An arginine beside a patch of leucines and phenylalanines stood out on the helical face of the target, an HPt domain-containing protein from an Acidobacteriota bacterium. The binder was a nanobody. All structures and binding effects here were computed, not measured.

Target sequence: MRGRKTLDAQALLATVDGDKEFLRRLVDLFFESCPGYLSEMRDSIARGHREGFCKAAHALKGGLGALHADASFDPALQMERIGREGNLAEAGQLQTVLEQELELLRPALTDLAERGAG

Starting nanobody: QVQLQESGGGLVQAGGSLRLSCAASGSIGGINLMGWYRQAPGKEREFVAGITRSGRTYYADSVKGRFTISRDNAKNTVYLQMNSLKPEDTAVYYCAVLNLLIPSDPSGPGHFTMYWGQGTQVTVSS

Predicted starting complex, target first:
Amino acid sequence: MRGRKTLDAQALLATVDGDKEFLRRLVDLFFESCPGYLSEMRDSIARGHREGFCKAAHALKGGLGALHADASFDPALQMERIGREGNLAEAGQLQTVLEQELELLRPALTDLAERGAG
Amino acid sequence: QVQLQESGGGLVQAGGSLRLSCAASGSIGGINLMGWYRQAPGKEREFVAGITRSGRTYYADSVKGRFTISRDNAKNTVYLQMNSLKPEDTAVYYCAVLNLLIPSDPSGPGHFTMYWGQGTQVTVSS
Repeated sequence: MRGRKTLDAQALLATVDGDKEFLRRLVDLFFESCPGYLSEMRDSIARGHREGFCKAAHALKGGLGALHADASFDPALQMERIGREGNLAEAGQLQTVLEQELELLRPALTDLAERGAG
Repeated sequence: QVQLQESGGGLVQAGGSLRLSCAASGSIGGINLMGWYRQAPGKEREFVAGITRSGRTYYADSVKGRFTISRDNAKNTVYLQMNSLKPEDTAVYYCAVLNLLIPSDPSGPGHFTMYWGQGTQVTVSS
């Protein structure tokens, strides 16, 4: 399938009404929280702790949706579905995909918050 | 549902100090920024200060150096210490929580939500 965009910058700028200070706070807020949720998901896979996994995946999915980060949103949505209905042992591969997409997302958001709001 | 209860507003002389508090109850999502906005008569509501769970702070330029925001994560409470108050700080101050998820529908897309308190009046007399 065609790759999803790392970031829909037009949609995000429209959502924040061009307010670059608000956008920066939103971006900082998300990435400050990411490591904790990613760690919780890895720990939950190892322990089979379905509830913790699902809550962390839900939080990341919500944040990625708010940021219009389609490429990261899709694996986060699938992680959440695995937490509800699937085999948690299979989530590790998908978490690697999610983490790779988040590494692409960070500089895209940083660039947008520093340059594109003007 | 998140409920926000502000306290600490009042009347103070220019140069004085006030400390605002806001306690959040109910379910706050994991990714959030707590803070304060204010609205003076005839003006739009404006950002004053915000603080993340890890303690990173944000301030409007008009209050930097005079206001200090802090947060007690165990109590889900945010505080705004306002020093060197000026008449132009007169406004209704609103506690706010920016939350990057909606936990009520696991199948829906995420977005951000702002929760607002009822406001507390701060009046600075000259």

Numbering ran sequentially along each chain. Initially, binder Ile31 in CDR1 and Leu98, Leu100 and Phe112 in CDR3 covered target Phe22, Leu26, Leu29 and Phe30. CDR2 faced the target's charged Arg25, Asp28 and Glu32.

## Candidate 1

In CDR3, leucine 101 went to tyrosine and isoleucine 102 to serine. They had grazed target Gly62 and His58, respectively. Predicted affinity went up, and both mutations were kept. Tyr101 only brushed target Gly62, and Ser102 target Lys61 and Gly62, so the contacts did not explain the gain.

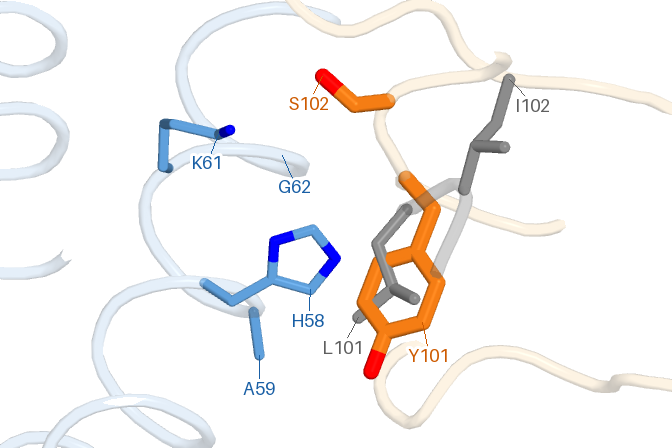
Leucine 101 to tyrosine and isoleucine 102 to serine (old gray, new orange), with target His58, Ala59, Lys61 and Gly62 in blue. These views use one predicted model apiece and draw its polar contacts as dashes; the description keeps to bonds found in a majority of the models.

## Candidate 2

The CDR3 mutations were leucine 100 to histidine and glycine 108 to tryptophan. Leu100 had nestled against target Leu26, Leu29, Phe30 and Gly63, while Gly108 skimmed target Phe73. Once both were in the sequence, expected affinity was much lower. No reliable pose emerged. Polar histidine may have suited the greasy patch poorly, though tryptophan's bulk could also have mattered.

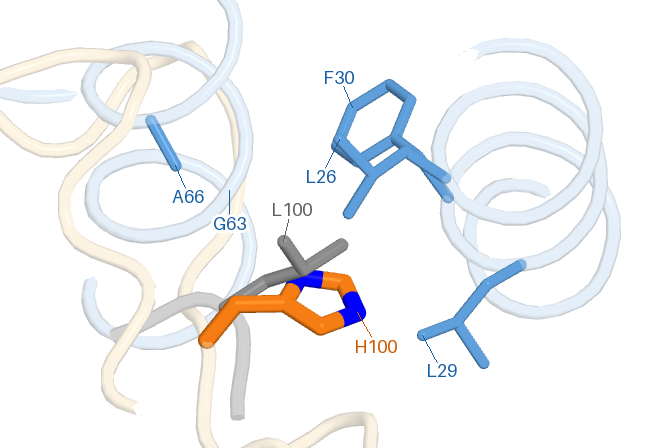
Leucine 100 to histidine, overlaid on the earlier pose, with target Leu26, Leu29 and Phe30.

## Candidate 3

Tyrosine 58 to phenylalanine in CDR2 accompanied leucine 100 to tyrosine. Tyr58 had rested on target Arg25, and Leu100 on the hydrophobic patch. After these mutations, the binder was predicted to bind far more loosely. Its placement was uncertain. Crowding at position 100 seemed plausible, but the lost hydroxyl at 58 was not tested separately.

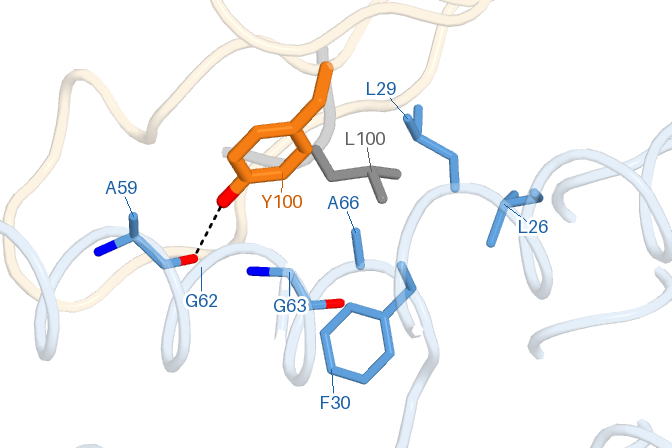
Leucine 100 to tyrosine, with target Leu26, Leu29, Phe30 and Gly63.

## Candidate 4

Asparagine 32 went to serine in CDR1, and leucine 98 to tyrosine in CDR3. Asn32 had grazed target Leu29, while Leu98 lay against target Phe22, Leu26 and Leu29. Predicted affinity went down. Ser32 still grazed Leu29, but Tyr98 held only Phe22, and binder Leu100 and Phe112 lost target Leu26 and Val16, respectively. The larger ring probably disturbed neighboring packing.

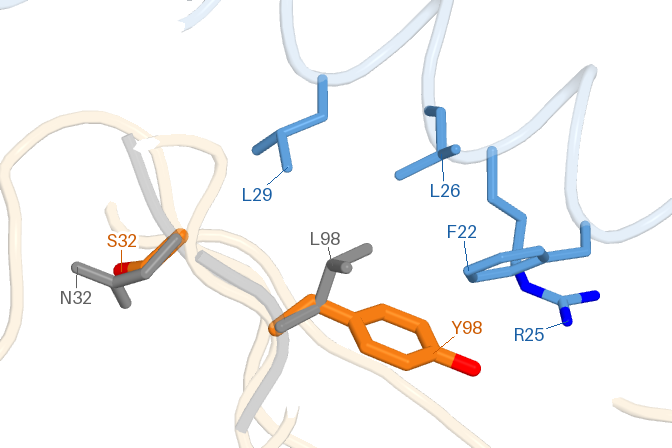
Leucine 98 to tyrosine and asparagine 32 to serine, with target Phe22, Leu26 and Leu29.

## Candidate 5

Glycine 30 to arginine in CDR1 came with tyrosine 58 to asparagine. The glycine backbone had hydrogen-bonded to target Tyr37, and Tyr58 had leaned on target Arg25. With both in place, modelled affinity was much lower. No dependable pose remained to show why, though losing glycine's backbone freedom may have strained the loop.

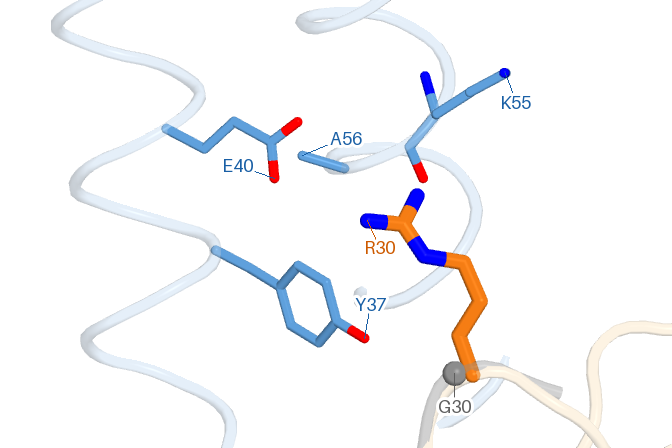
Glycine 30 to arginine, with target Tyr37, Glu40 and Lys55.

## Candidate 6

In CDR2, serine 54 went to threonine and tyrosine 58 to glutamine. Ser54 had hydrogen-bonded to target Glu32, and Tyr58 had covered target Arg25. Afterward, the binder was expected to bind about as before. Thr54 preserved the bond, while Gln58 only skimmed target Arg25 and Asp28. New hydrogen bonds from binder Ser102 to the target backbone at His58 and Gly62 perhaps offset lost packing. Candidate 1 remained the best design so far.

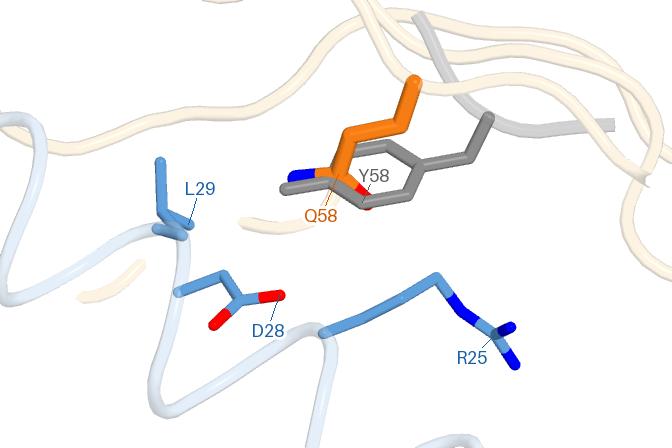
Tyrosine 58 to glutamine, with target Arg25, Asp28 and Leu29.

## Candidate 7

Isoleucine 31 to asparagine in CDR1 was paired with arginine 56 to proline in CDR2. Ile31 had sat against target Leu29, Ser33, Tyr37 and Ala59, while Arg56 brushed target Asp28 and Glu32. Predicted affinity fell sharply. The binder could not be placed reliably. An amide in a largely nonpolar niche, or proline constraining CDR2, could have been responsible.

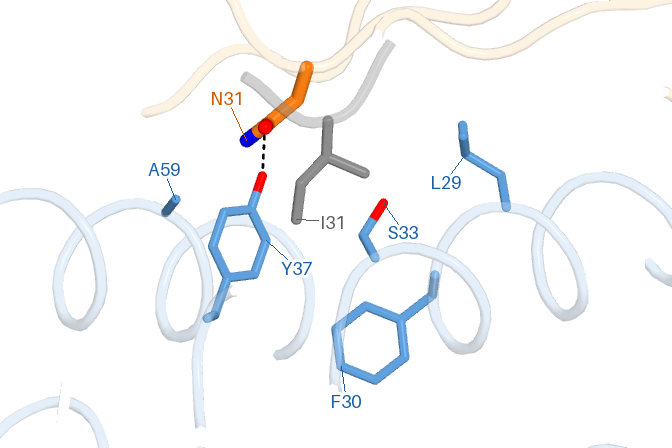
Isoleucine 31 to asparagine, with target Leu29, Ser33, Tyr37 and Ala59.

## Candidate 8

Tyrosine 58 went to arginine, as did serine 107 in CDR3. Tyr58 had rested on target Arg25, and Ser107 had grazed target Phe73, Leu77 and Arg81. Once both arginines were present, expected affinity was far lower. Arg58 formed a salt bridge with target Asp28, but Arg107 found no stable partner and binder Leu100 lost target Leu26. Positive charge near the target's arginines may have outweighed the bridge.

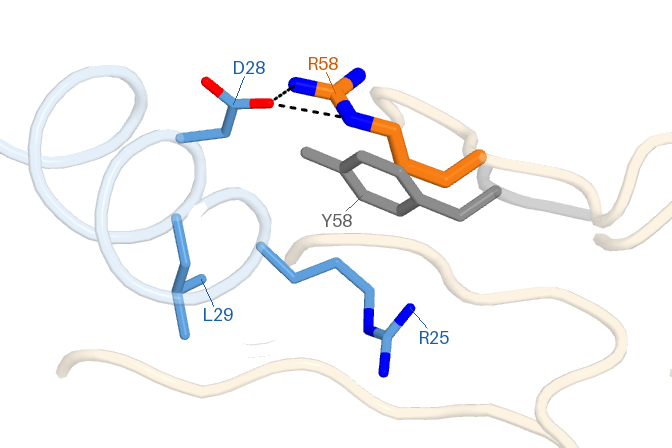
Tyrosine 58 to arginine, with target Arg25, Asp28 and Leu29.

## Candidate 9

The mutations were isoleucine 31 to leucine and tyrosine 58 to isoleucine. Ile31 had occupied the niche by target Leu29 and Tyr37, and Tyr58 had met target Arg25. After the pair, the binder was expected to bind much more loosely. No trustworthy pose emerged. Since position 58 had tolerated glutamine, altered branching at 31 was a reasonable but unproven suspect.

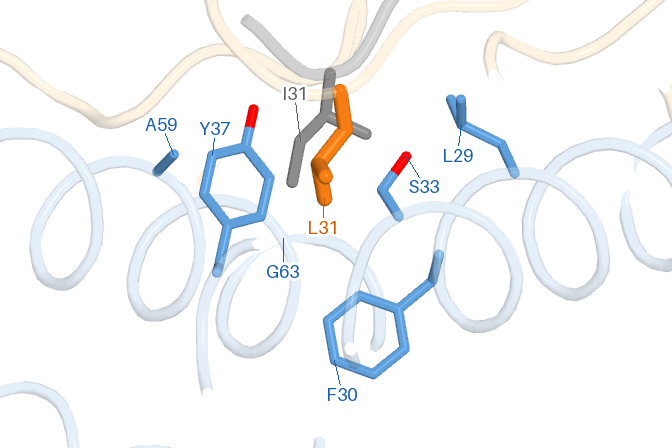
Isoleucine 31 to leucine, with target Leu29, Phe30 and Tyr37.

## Candidate 10

In CDR3, proline 106 went to tyrosine and histidine 111 to glycine. The proline backbone had hydrogen-bonded to target Lys61, and His111 had skimmed target Ala66. Predicted affinity rose, making this the best design so far. Tyr106 lay against target His58, Glu80 and Arg84, while Gly111 brushed target Gly62 and Ala66. Binder Ser102 and Gly108 gained hydrogen bonds to target His58 and Lys61, respectively. The ring probably extended the interface, and glycine may have let the loop settle.

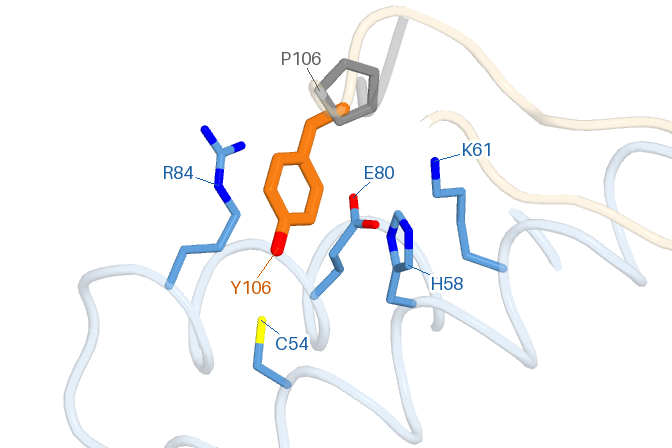
Proline 106 to tyrosine, with target His58, Lys61, Glu80 and Arg84.

## Candidate 11

Tyrosine 106 went to lysine and glycine 111 to valine, replacing the ring on target His58, Glu80 and Arg84 and the light touch on target Gly62 and Ala66. With both in the sequence, computed affinity was much lower. Lys106 made no lasting contact, Val111 grazed Ala66, and binder Ser102 lost hydrogen bonds to His58. Lysine lacked a flat face and may have been repelled by Arg84.

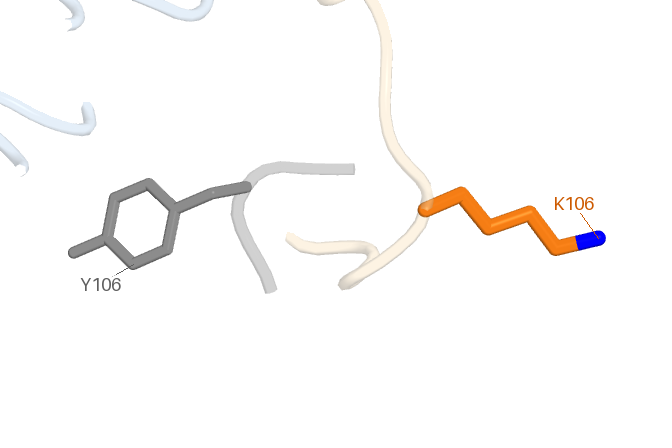
Tyrosine 106 to lysine, with the old binder overlaid on the new pose and no target residue near enough to draw.

## Candidate 12

Proline 109 to glutamate accompanied glycine 110 to phenylalanine in CDR3. Pro109 had pressed on target Phe73, and Gly110 had skimmed target Gly62, Gly65 and Ala66. Afterward, the binder was predicted to bind far more loosely. Phe110 reached target Lys61, Gly65 and Phe73, but Glu109 had no steady partner and binder Ser102 lost hydrogen bonds to target His58. Bulk so near the helix may have displaced the loop.

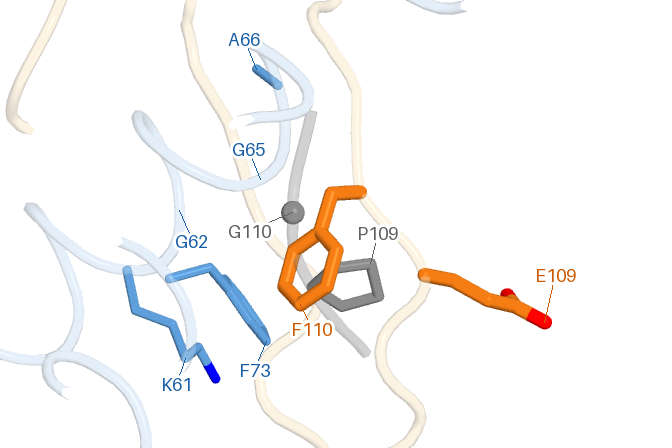
Glycine 110 to phenylalanine and proline 109 to glutamate, with target Lys61, Gly65 and Phe73.

## Candidate 13

Arginine 56 went to tyrosine and glycine 110 to glutamine. Arg56 had grazed target Glu32, and Gly110 the target helix around Gly65. Predicted affinity dropped. The pose shifted, with Tyr56 against Glu32 and Gln110 lacking stable contact. Binder Tyr58 lost target Arg25, and Leu100 lost target Leu26. Again, position 110 seemed to have little room for a side chain.

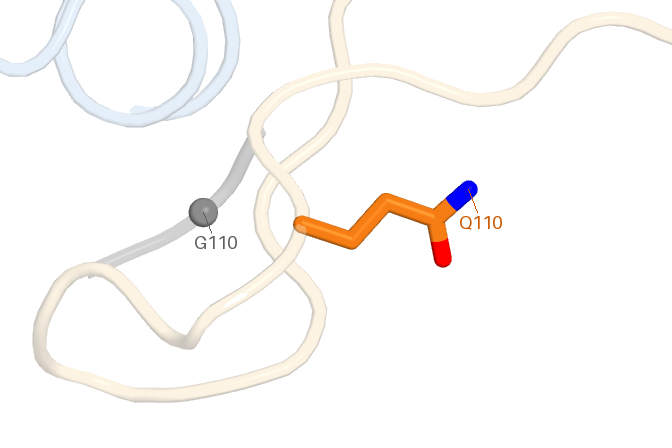
Glycine 110 to glutamine, with the old binder overlaid on the new pose and no target residue within drawing range.

## Candidate 14

In CDR2, threonine 52 went to serine and serine 54 to glycine. Both had hydrogen-bonded to target Glu32, which Thr52 also leaned against. Once both were in, expected affinity was higher, and they were carried forward. Ser52 kept its bond, while Gly54 only brushed Glu32. The binder's framework Tyr37 gained a hydrogen bond to target Arg25, which binder Leu33 no longer covered. Smaller residues perhaps allowed better seating.

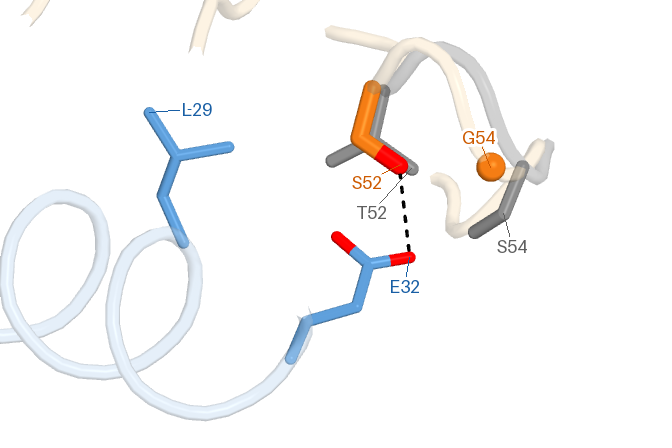
Threonine 52 to serine and serine 54 to glycine, with target Leu29 and Glu32.

## Candidate 15

The CDR3 mutations were proline 109 to threonine and methionine 114 to glutamine. The old residues had rested on target Phe73 and Phe22, respectively. After the pair, the binder was predicted to bind tighter, and both were kept. Thr109 merely grazed target Gly65 and Phe73, and Gln114 had no steady contact. However, binder Tyr101 gained packing against target His58 and Ala59, and Ile31 against Ala59. These indirect gains may have outweighed losses elsewhere, including the recent hydrogen bond to target Arg25.

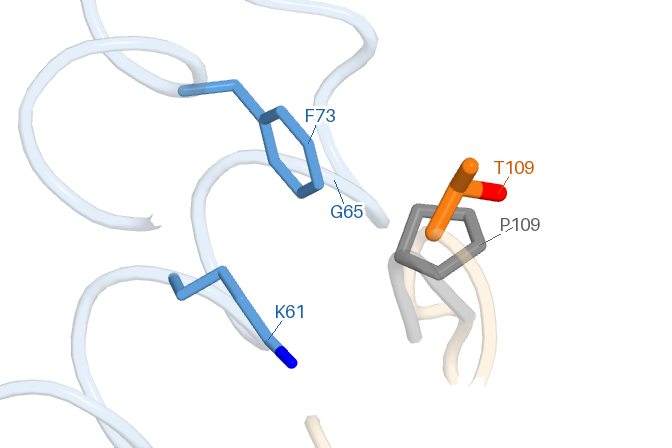
Proline 109 to threonine, with target Lys61, Gly65 and Phe73.

## Candidate 16

Glycine 30 and leucine 100 each went to tryptophan. Gly30 had brushed target Ser33 and Tyr37, and Leu100 had covered target Leu26, Leu29 and Phe30. Predicted affinity fell steeply. The Trp30 backbone hydrogen-bonded to target Tyr37. Trp100 added target Gly63, Ala66 and Leu67 but lost Phe30, while binder Ile31 lost target Phe30 and Ala59. The large rings probably pushed neighbors out of place.

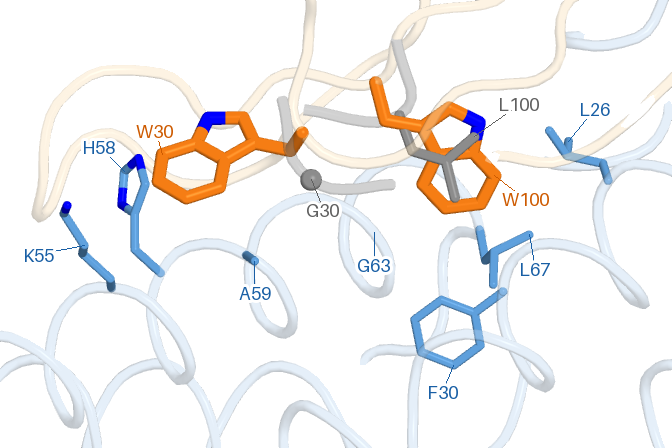
Leucine 100 and glycine 30 to tryptophan, with target Leu26, Phe30, Ala59 and Leu67.

## What the predictions favored

Candidate 15 was the best overall, with far stronger predicted binding than the start and a confidently modelled interface. It combined the mutations of candidates 1, 10, 14 and 15.

Final sequence: QVQLQESGGGLVQAGGSLRLSCAASGSIGGINLMGWYRQAPGKEREFVAGISRGGRTYYADSVKGRFTISRDNAKNTVYLQMNSLKPEDTAVYYCAVLNLYSPSDYSGTGGFTQYWGQGTQVTVSS

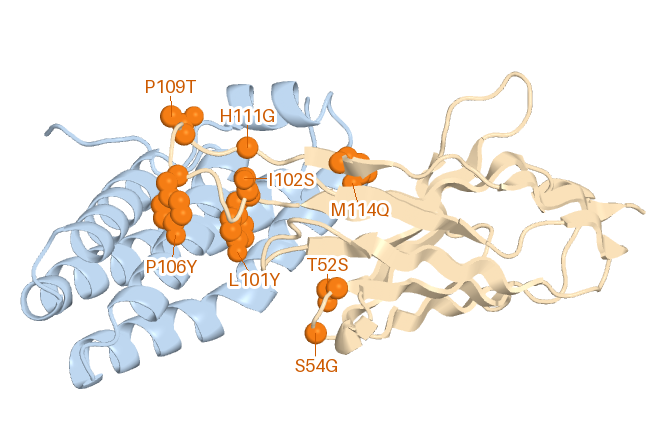
The final complex, with target pale blue, binder pale orange and side chains differing from the start as orange spheres.

The predictions favored a hydrophobic binder core of aliphatic Ile31, Leu98 and Leu100 plus aromatic Phe112, covering target Phe22, Leu26, Leu29 and Phe30. Around target His58, they favored tyrosines at binder positions 101 and 106, serine at 102 and glycines at 110 and 111. Along the charged edge, binder Ser52 offered a hydroxyl to target Glu32, Arg56 paired with target Asp28, and Phe47 and Tyr58 covered target Arg25, although glutamine at 58 was tolerated.

They disfavored designs with rings at binder positions 98 or 100, replacements for Gly30, Ile31 or Gly110, or positive charge at 58, 106 or 107. Because mutations came in pairs, each preference remained an inference. New contacts alone did not ensure better predicted affinity, and every modelled pose that lost the contact between binder Leu100 and target Leu26 fared worse.